User: Here is the target, a Lactobacillus S-layer protein C-terminal domain-containing protein, or possibly one domain of it: MEFYTGVSTVSEASANANNNATLWIQTKYLATSKASTPSLVQKTVTHAAQGYTAAGTKTKKVFSAFSTVCVKANPIHIDGGQYYTSGDFYQVYNADGTYTNYYISVSNIDGTKRTLTKNAYICATSTRRATKTVLKKGTTITKYGGSYKFKNGKLYYRIQGATATNKRYVKVANFK

And here is the starting design, a minibinder of 63 residues: QFPNISNLELANRMEQVESLAGNPTFQRLKAKLEAGTMTDADMDLAMRMIREARRAAGDDDDQ

Folding the sequences together gives this model.
């Protein structure tokens, strides 16, 4: 047992961002930094998300597509340098207001705007269209996370409007 | 066997196989993936289940 300050009761709770987090302070270091619960919000993971460390290294944890996560409202920038991942990330928290040491790319949650260089189908699978609408060259849409490799060997992005029951993809080649 | 793939790529493939969504073994593998406790044996099993389900559902690789 490392340091133990004897704080044994829930000392405060913050309802920030609809969380009913109850803070539990374990050590004298945490007790000296005890403050309000961070601004936490629930977000939907539109694309399955690799869990990262603060250093930009991949963990074994993956957050499922269309799950909800509790995150600090403002993303941070992670600089993974030459060998690890860099970008903007949400910091993941437990429902009780403690963080998890996991980070999720903003691209899996908020997405990234990209502009089509070709007319594009919206696909549900590699062989079936999600809709008959054709997206026109020059249209800007939101894509989420990285690409999917379908069984036809081609790469696709998940796009805006996708849900667990309404899969929507556009070929990566349509943005090149 | 199967080439090692990343946990993220496995998650993407598991998401694409709707016929397995109610399968208890598949759900336990998803839970391990979300917990970060997937083993190599778990990965092999998940990939076998995905390949077989894709074949049955008509989303099979063309040979």
């Amino acid at each position: 047992m490392e340091f133990y300050t004897g704080v044994s009761t829930v000392s405060e709770a913050s309802a920030n961002a609809n969380n009913n987090a109850t803070l539990w302070i374990q050590t004298k270091y945490l007790a000296t930094s005890k403050a309000s619960t961070p601004s936490l919000v629930q977000k939907t993971v539109t694309h399955a998300a690799q869990g990262y460390t603060a250093a930009g290294t991949k963990t074994k944890k993956v957050f499922s597509a269309f799950s909800t996560v509790c995150v600090k409202a403002n993303p941070i920038h992670i600089d993974g340098g030459q060998y690890y991942t860099s970008g903007d990330f949400y910091q993941v928290y437990n429902a009780d207001g403690t963080y998890t040491n996991y980070y999720i790319s903003v691209s899996n949650i908020d997405g990234t705007k990209r502009t089509l260089t070709k007319n594009a189908y919206i696909c549900a699978t590699s062989t079936r269209r999600a809709t008959k609408t054709v997206l026109k060259k020059g249209t800007t849409i939101t894509k989420y996370g990285g690409s999917y490799k379908f069984k036809n060997g081609k790469l696709y992005y998940r796009i805006q409007g996708a849900t667990a029951t309404n899969k929507r993809y556009v070929k990566v080649a349509n943005f090149k | 066997q199967f080439p090692n793939i990343s946990n993220l790529e496995l998650a993407n493939r598991m998401e694409q196989v709707e016929s397995l969504a109610g399968n208890p073994t598949f759900q336990r593998l998803k839970a391990k993936l979300e917990a970060g406790t997937m083993t190599d044996a778990d990965m092999d099993l998940a990939m076998r289940m995905i390949r077989e389900a894709r074949r049955a559902a008509g989303d099979d690789d063309d040979q």

How does it sit on the target?

Model: Mainly through two helices. On the binder's first helix, Asn7 hydrogen-bonds to the backbone of target Lys60, Leu8 rests against target Ala48 and Ala49, and Ala11 against target Val62. Further along, Asn12 lies on target Tyr148 and Glu15 forms a salt bridge with target Arg158.

On the second helix, Leu33 also meets target Val62, while Glu34 hydrogen-bonds to target Ser64 and, through its backbone, to target Lys61. Binder Asp59, in the tail, leans on target Lys151.

All structures and outcomes here are computed, so each verdict reflects a predicted interface and not a laboratory measurement. Each design is compared with its parent, the best one up to that point.

User: What does L33W do?

Model: It ranks worse than the parent. Binder Leu33 makes a nonpolar contact with target Val62, and with tryptophan there the complex has no reliable predicted pose. The indole ring may be too bulky for that spot, though there are no dependable new contacts to confirm it.

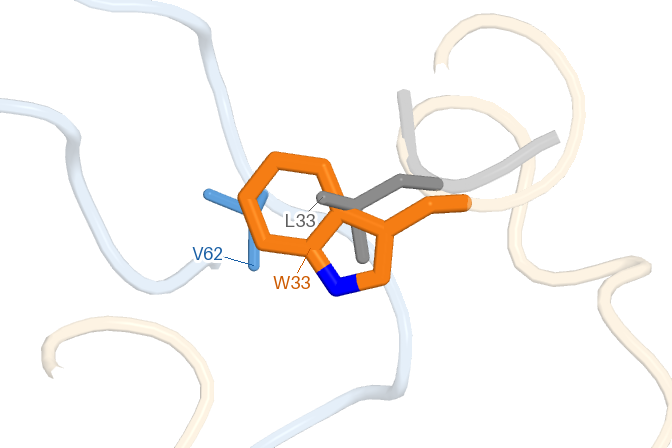
L33W laid onto the parent's pose beside target Val62, with the old side chain in gray, the new one in orange and the target in blue. These views use one predicted model apiece and draw its polar contacts as dashes; some don't hold up in repeat predictions, and the text doesn't count them.

User: And E15W, on the first helix?

Model: The calculation disfavors it. The negative charge of binder Glu15 pairs with target Arg158, a salt bridge that tryptophan cannot make, and the binder's placement becomes uncertain. Either the lost charge or the added bulk could be responsible.

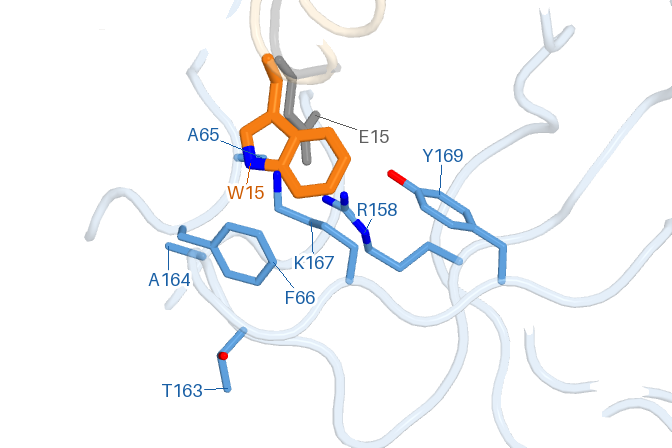
E15W overlaid on the parent's pose, with target residues including Arg158, Lys167 and Tyr169.

User: What about E15Q?

Model: This comes out behind in the prediction too, again without a trustworthy pose. Glutamine is about the size of glutamate and can still hydrogen-bond, but it is neutral. That suggests the charge facing target Arg158 matters, since a similar shape is not enough.

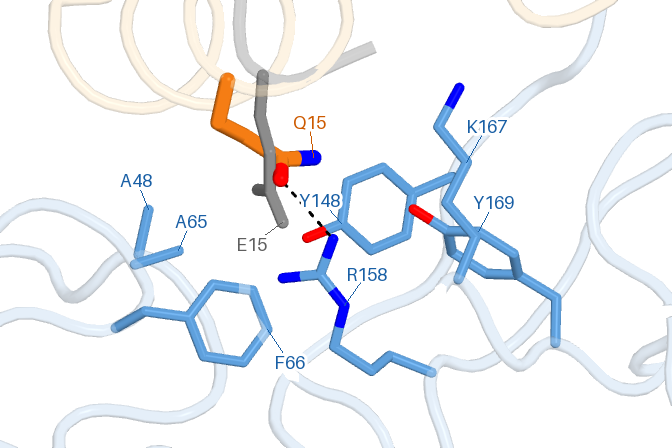
E15Q with nearby target residues, among them Tyr148, Arg158 and Tyr169.

User: How does E34K fare on the second helix?

Model: Predicted affinity falls. Binder Glu34 lies against target Ser64 and hydrogen-bonds to it, while the lysine design settles into no clear arrangement. Lysine cannot accept a hydrogen bond through its charged tip, and it may be unwelcome so near target Lys61.

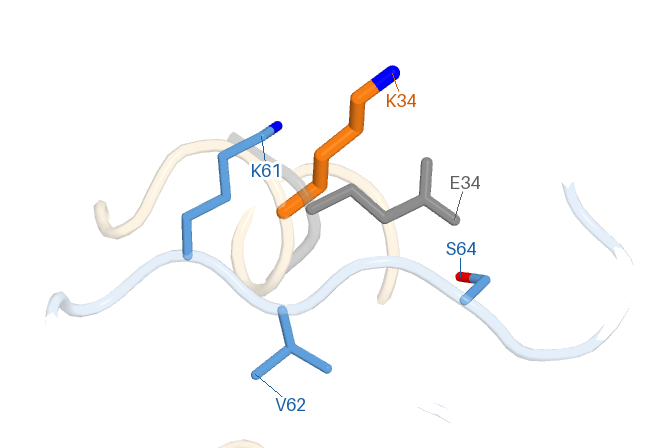
E34K placed on the parent's pose, next to target Lys61, Val62 and Ser64.

User: And E34R at the same position?

Model: It is also predicted to bind worse, with no dependable pose. Arginine, like lysine, replaces the glutamate at target Ser64 with a long, positively charged hydrogen-bond donor. The two results suggest that this kind of side chain suits the site poorly.

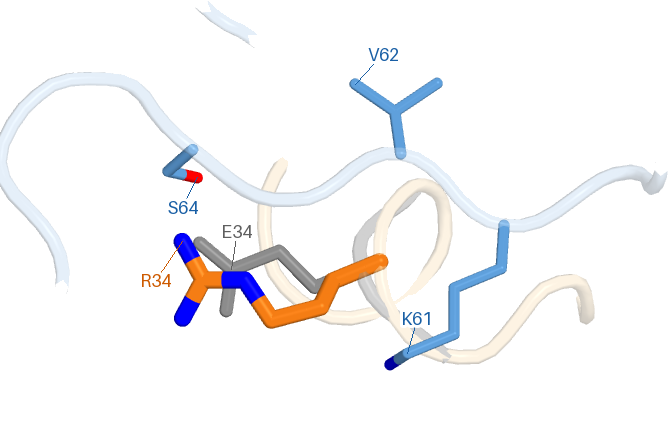
E34R superposed on the parent's pose, with target Lys61, Val62 and Ser64.

User: What happens with A11V?

Model: The design ranks below the parent. Binder Ala11 sits against target Val62, and with valine the prediction cannot place the binder with confidence. A branched side chain may crowd this close contact. Valine is also less comfortable in a helix than alanine, which could contribute.

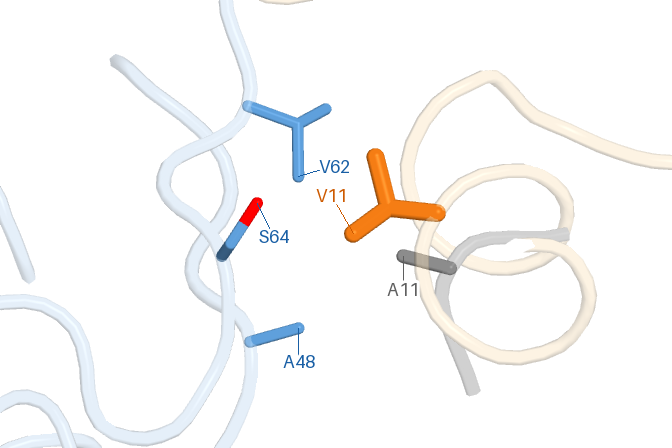
A11V among target Ala48, Val62 and Ser64.

User: What does L8E do?

Model: It is disfavored by the calculation. Binder Leu8 covers target Ala48 and Ala49, whose methyl groups offer nothing to a charged carboxylate. The glutamate design has no well-defined pose, plausibly because that nonpolar contact is weakened.

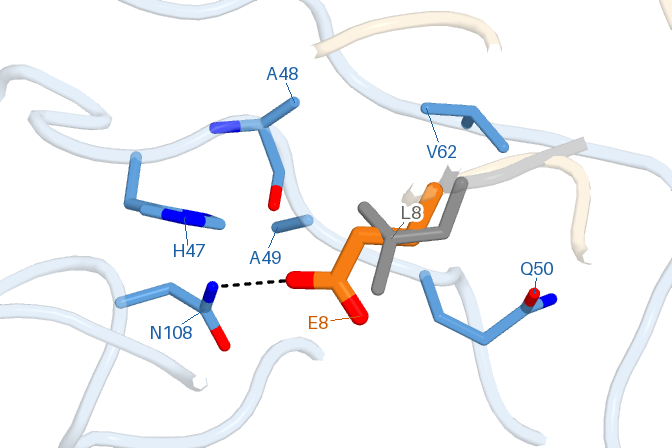
L8E with target residues including His47, Ala48, Ala49 and Val62.

User: How about E34H?

Model: It ranks far better and becomes the new parent. Binder His34 keeps the backbone hydrogen bond to target Lys61 and the contact and hydrogen bond with target Ser64. It adds a hydrogen bond to the backbone of that serine and lies against target Phe63. Elsewhere, binder Glu18 gains a salt bridge with target Arg128, while binder Leu8 loses touch with target Ala49.

Histidine is compact, usually neutral, and able both to donate and to accept hydrogen bonds. Its flat ring probably fits this stretch more closely than glutamate, without the full positive charge of lysine or arginine.

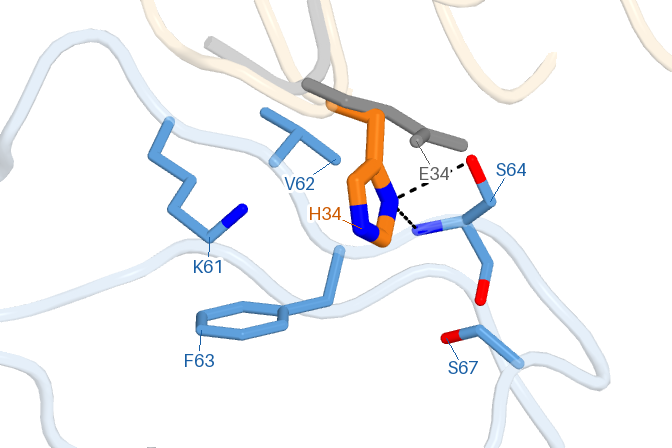
E34H alongside target Lys61, Val62, Phe63, Ser64 and Ser67.

User: With His34 in place, what does L8E do now?

Model: It comes out far behind the new parent. Binder Leu8 rests on target Ala48, whereas the glutamate only grazes that residue and target His47, Gln50, Val62 and Asn108. It seems to give up a nonpolar contact without finding a firm polar partner. The prediction prefers leucine in both backgrounds.

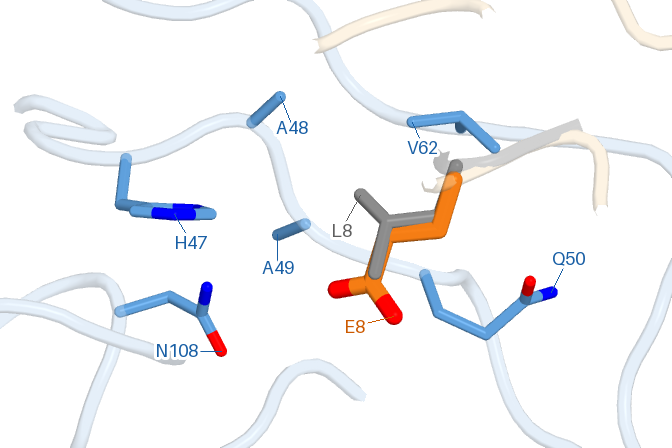
L8E in the His34 design, near target His47, Ala48, Gln50, Val62 and Asn108.

User: And E15S?

Model: Predicted affinity drops sharply. In this parent, binder Glu15 hydrogen-bonds to target Tyr148 as well as pairing with target Arg158. Serine is short and uncharged, and no convincing pose emerges. Large, similar-sized and small neutral replacements all rank worse here, which points to the carboxylate as the important feature.

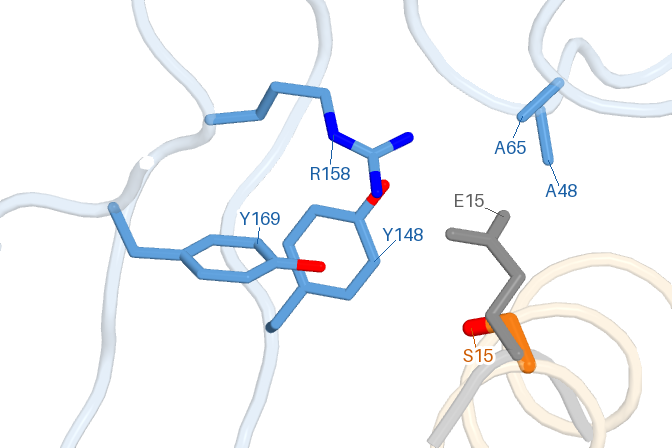
E15S laid onto the parent's pose, with target residues including Tyr148, Arg158 and Tyr169.

User: What is the result for N12H?

Model: It is predicted to bind worse. Binder Asn12 lies against target Tyr148, and histidine does the same, so the contacts do not explain the decline.

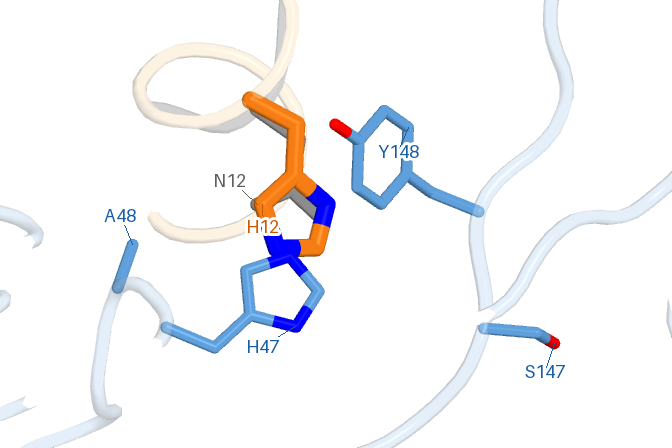
N12H beside target His47, Ala48, Ser147 and Tyr148.

User: What about N7Y?

Model: The calculation favors it, and Tyr7 is carried forward with His34. Binder Asn7 hydrogen-bonds to the backbone of target Lys60, and tyrosine trades that bond for packing against the same residue. The backbone of binder Met38 also gains a hydrogen bond to target Lys60.

Lysine has a long hydrocarbon stem on which an aromatic ring can rest. That contact, together with the new bond from Met38, probably outweighs what is lost.

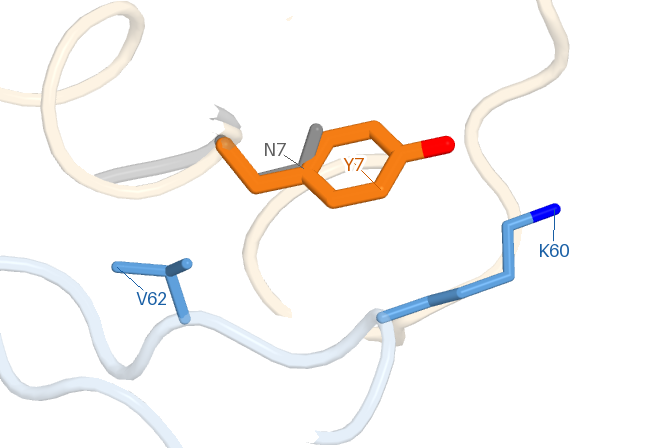
N7Y with target Lys60 and Val62.

User: How does E52K do, on the third helix?

Model: It comes out ahead in the prediction, so Lys52 joins the parent. Neither glutamate nor lysine at this binder position makes a lasting contact with the target. The gains appear elsewhere: binder Gln16 hydrogen-bonds to target Tyr169, and binder Gln63 settles against target Phe150.

The effect therefore looks indirect. Reversing the charge might shift the third helix or the acidic tail after it, but the contacts do not establish a mechanism.

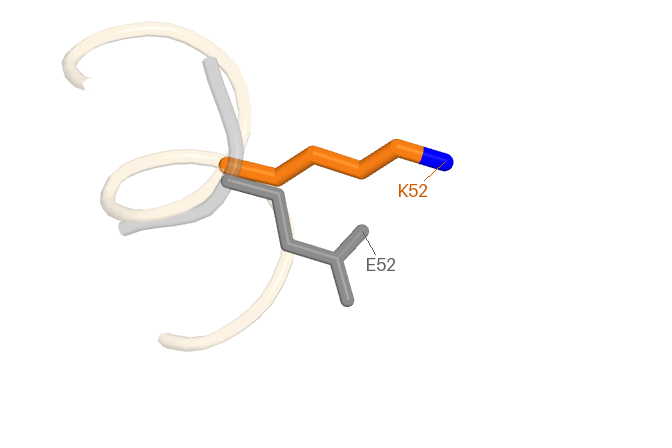
E52K, with no target residue close enough to be drawn.

User: What does G36D do in the loop after the second helix?

Model: It ranks far worse. Binder Gly36 only brushes target Lys60 and Lys61, while aspartate presses against both and hydrogen-bonds to target Tyr102. Elsewhere, binder Leu8 reaches target Val62, the backbone of binder Gln16 bonds to target Lys167, and binder Glu18 pairs with target Arg128, a bridge this parent lacks.

However, binder Ala11 loses its contact with target Val62, binder Leu33 loses its backbone-to-backbone hydrogen bond with that valine, and binder Gln16 lets go of target Tyr169. The new side chain appears to shift the binder away from its close fit around Val62, and the added contacts do not compensate.

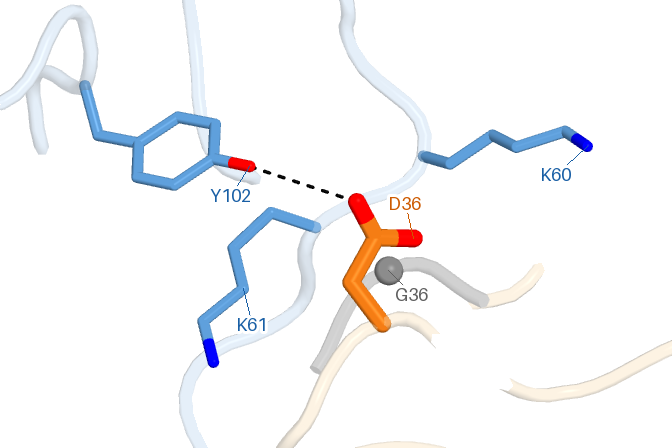
G36D next to target Lys60, Lys61 and Tyr102.

User: And G36E?

Model: Predicted affinity again falls steeply. The glutamate lies against target Lys61 and hydrogen-bonds to target Tyr102. Binder Leu8 gains contact with target Ala49 and Val62, and binder Glu18 bridges to target Arg128. But binder Ala11 and Leu33 both come away from target Val62, and the backbone hydrogen bond from Leu33 goes too.

Both acidic substitutions thus disturb the same spot. Glycine may be preferred because it takes up little room, or because it allows a turn that other residues make less easily.

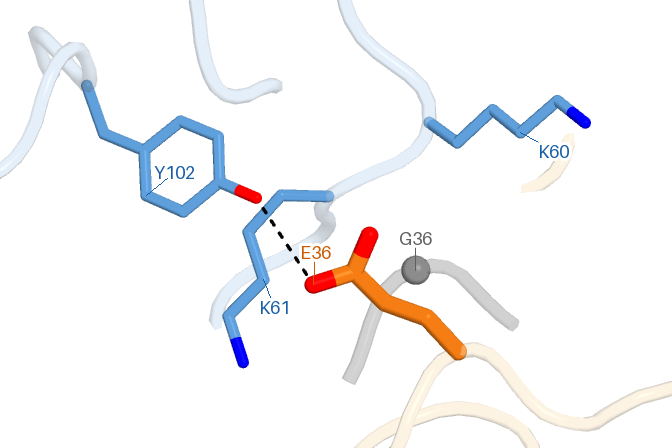
G36E with target Lys60, Lys61 and Tyr102.

User: What happens with N12Y?

Model: It is strongly disfavored by the calculation. Binder Asn12 sits against target Tyr148, and with tyrosine in its place the pose is no longer reliable. Since histidine also ranks worse, the position may have too little room for a ring, even one facing an aromatic partner.

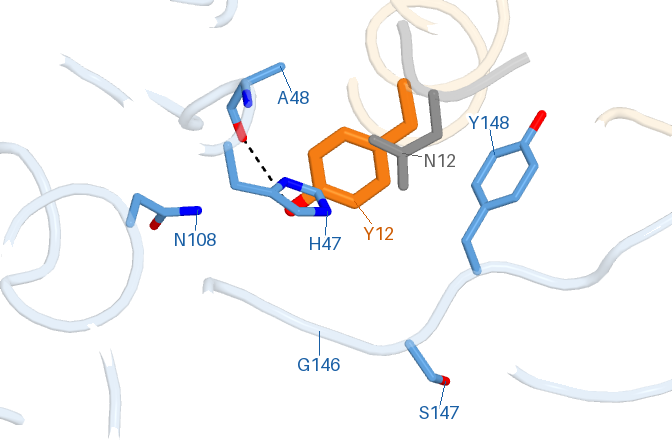
N12Y overlaid on the parent's pose, with target residues including His47, Ala48, Ser147 and Tyr148.

User: Which design is best overall?

Model: The one carrying N7Y+E34H+E52K, which ranks far better than the start and has a confidently predicted interface.

Its sequence is: QFPNISYLELANRMEQVESLAGNPTFQRLKAKLHAGTMTDADMDLAMRMIRKARRAAGDDDDQ

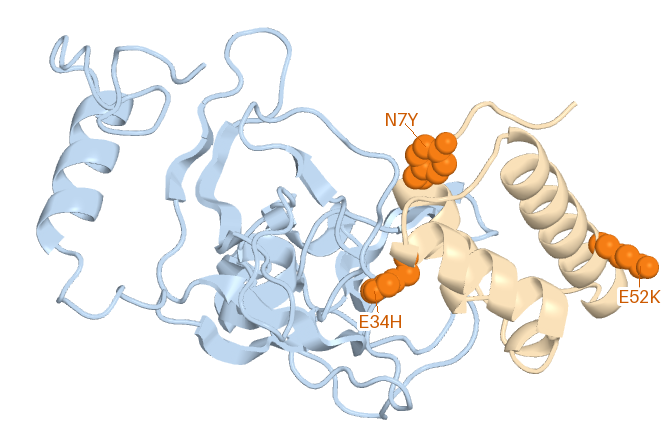
The whole final complex, with the target in pale blue, the binder in pale orange and the side chains that differ from the start as orange spheres.

User: So what does this target want from a binder?

Model: The predictions favor a close fit along the target loop from Lys60 to Ser64. That means an aromatic ring at binder position 7 against target Lys60, and a small alanine at 11 and a leucine at 33 against target Val62. Histidine at 34 packs and hydrogen-bonds around target Phe63 and Ser64. The backbones of binder Leu33, His34 and Met38 also bond to this loop, and a nonpolar leucine at 8 covers target Ala48 nearby.

On the target's strands, they favor glutamate at binder position 15, reaching Arg158 and Tyr148, and a modest side chain such as asparagine at 12. Binder Gln16 and Gln63 meet target Phe150, and binder Glu18 and Asp59 pair with target Lys167 and Lys151, though no substitution tests those positions. Lysine at 52 is preferred to glutamate, apparently indirectly.

They disfavor extra bulk at binder positions 11, 12 and 33, a neutral residue at 15, glutamate at 8, long positive side chains at 34, and acidic replacements for Gly36. New contacts at the edge appear to be a poor trade when they cost the fit around target Val62.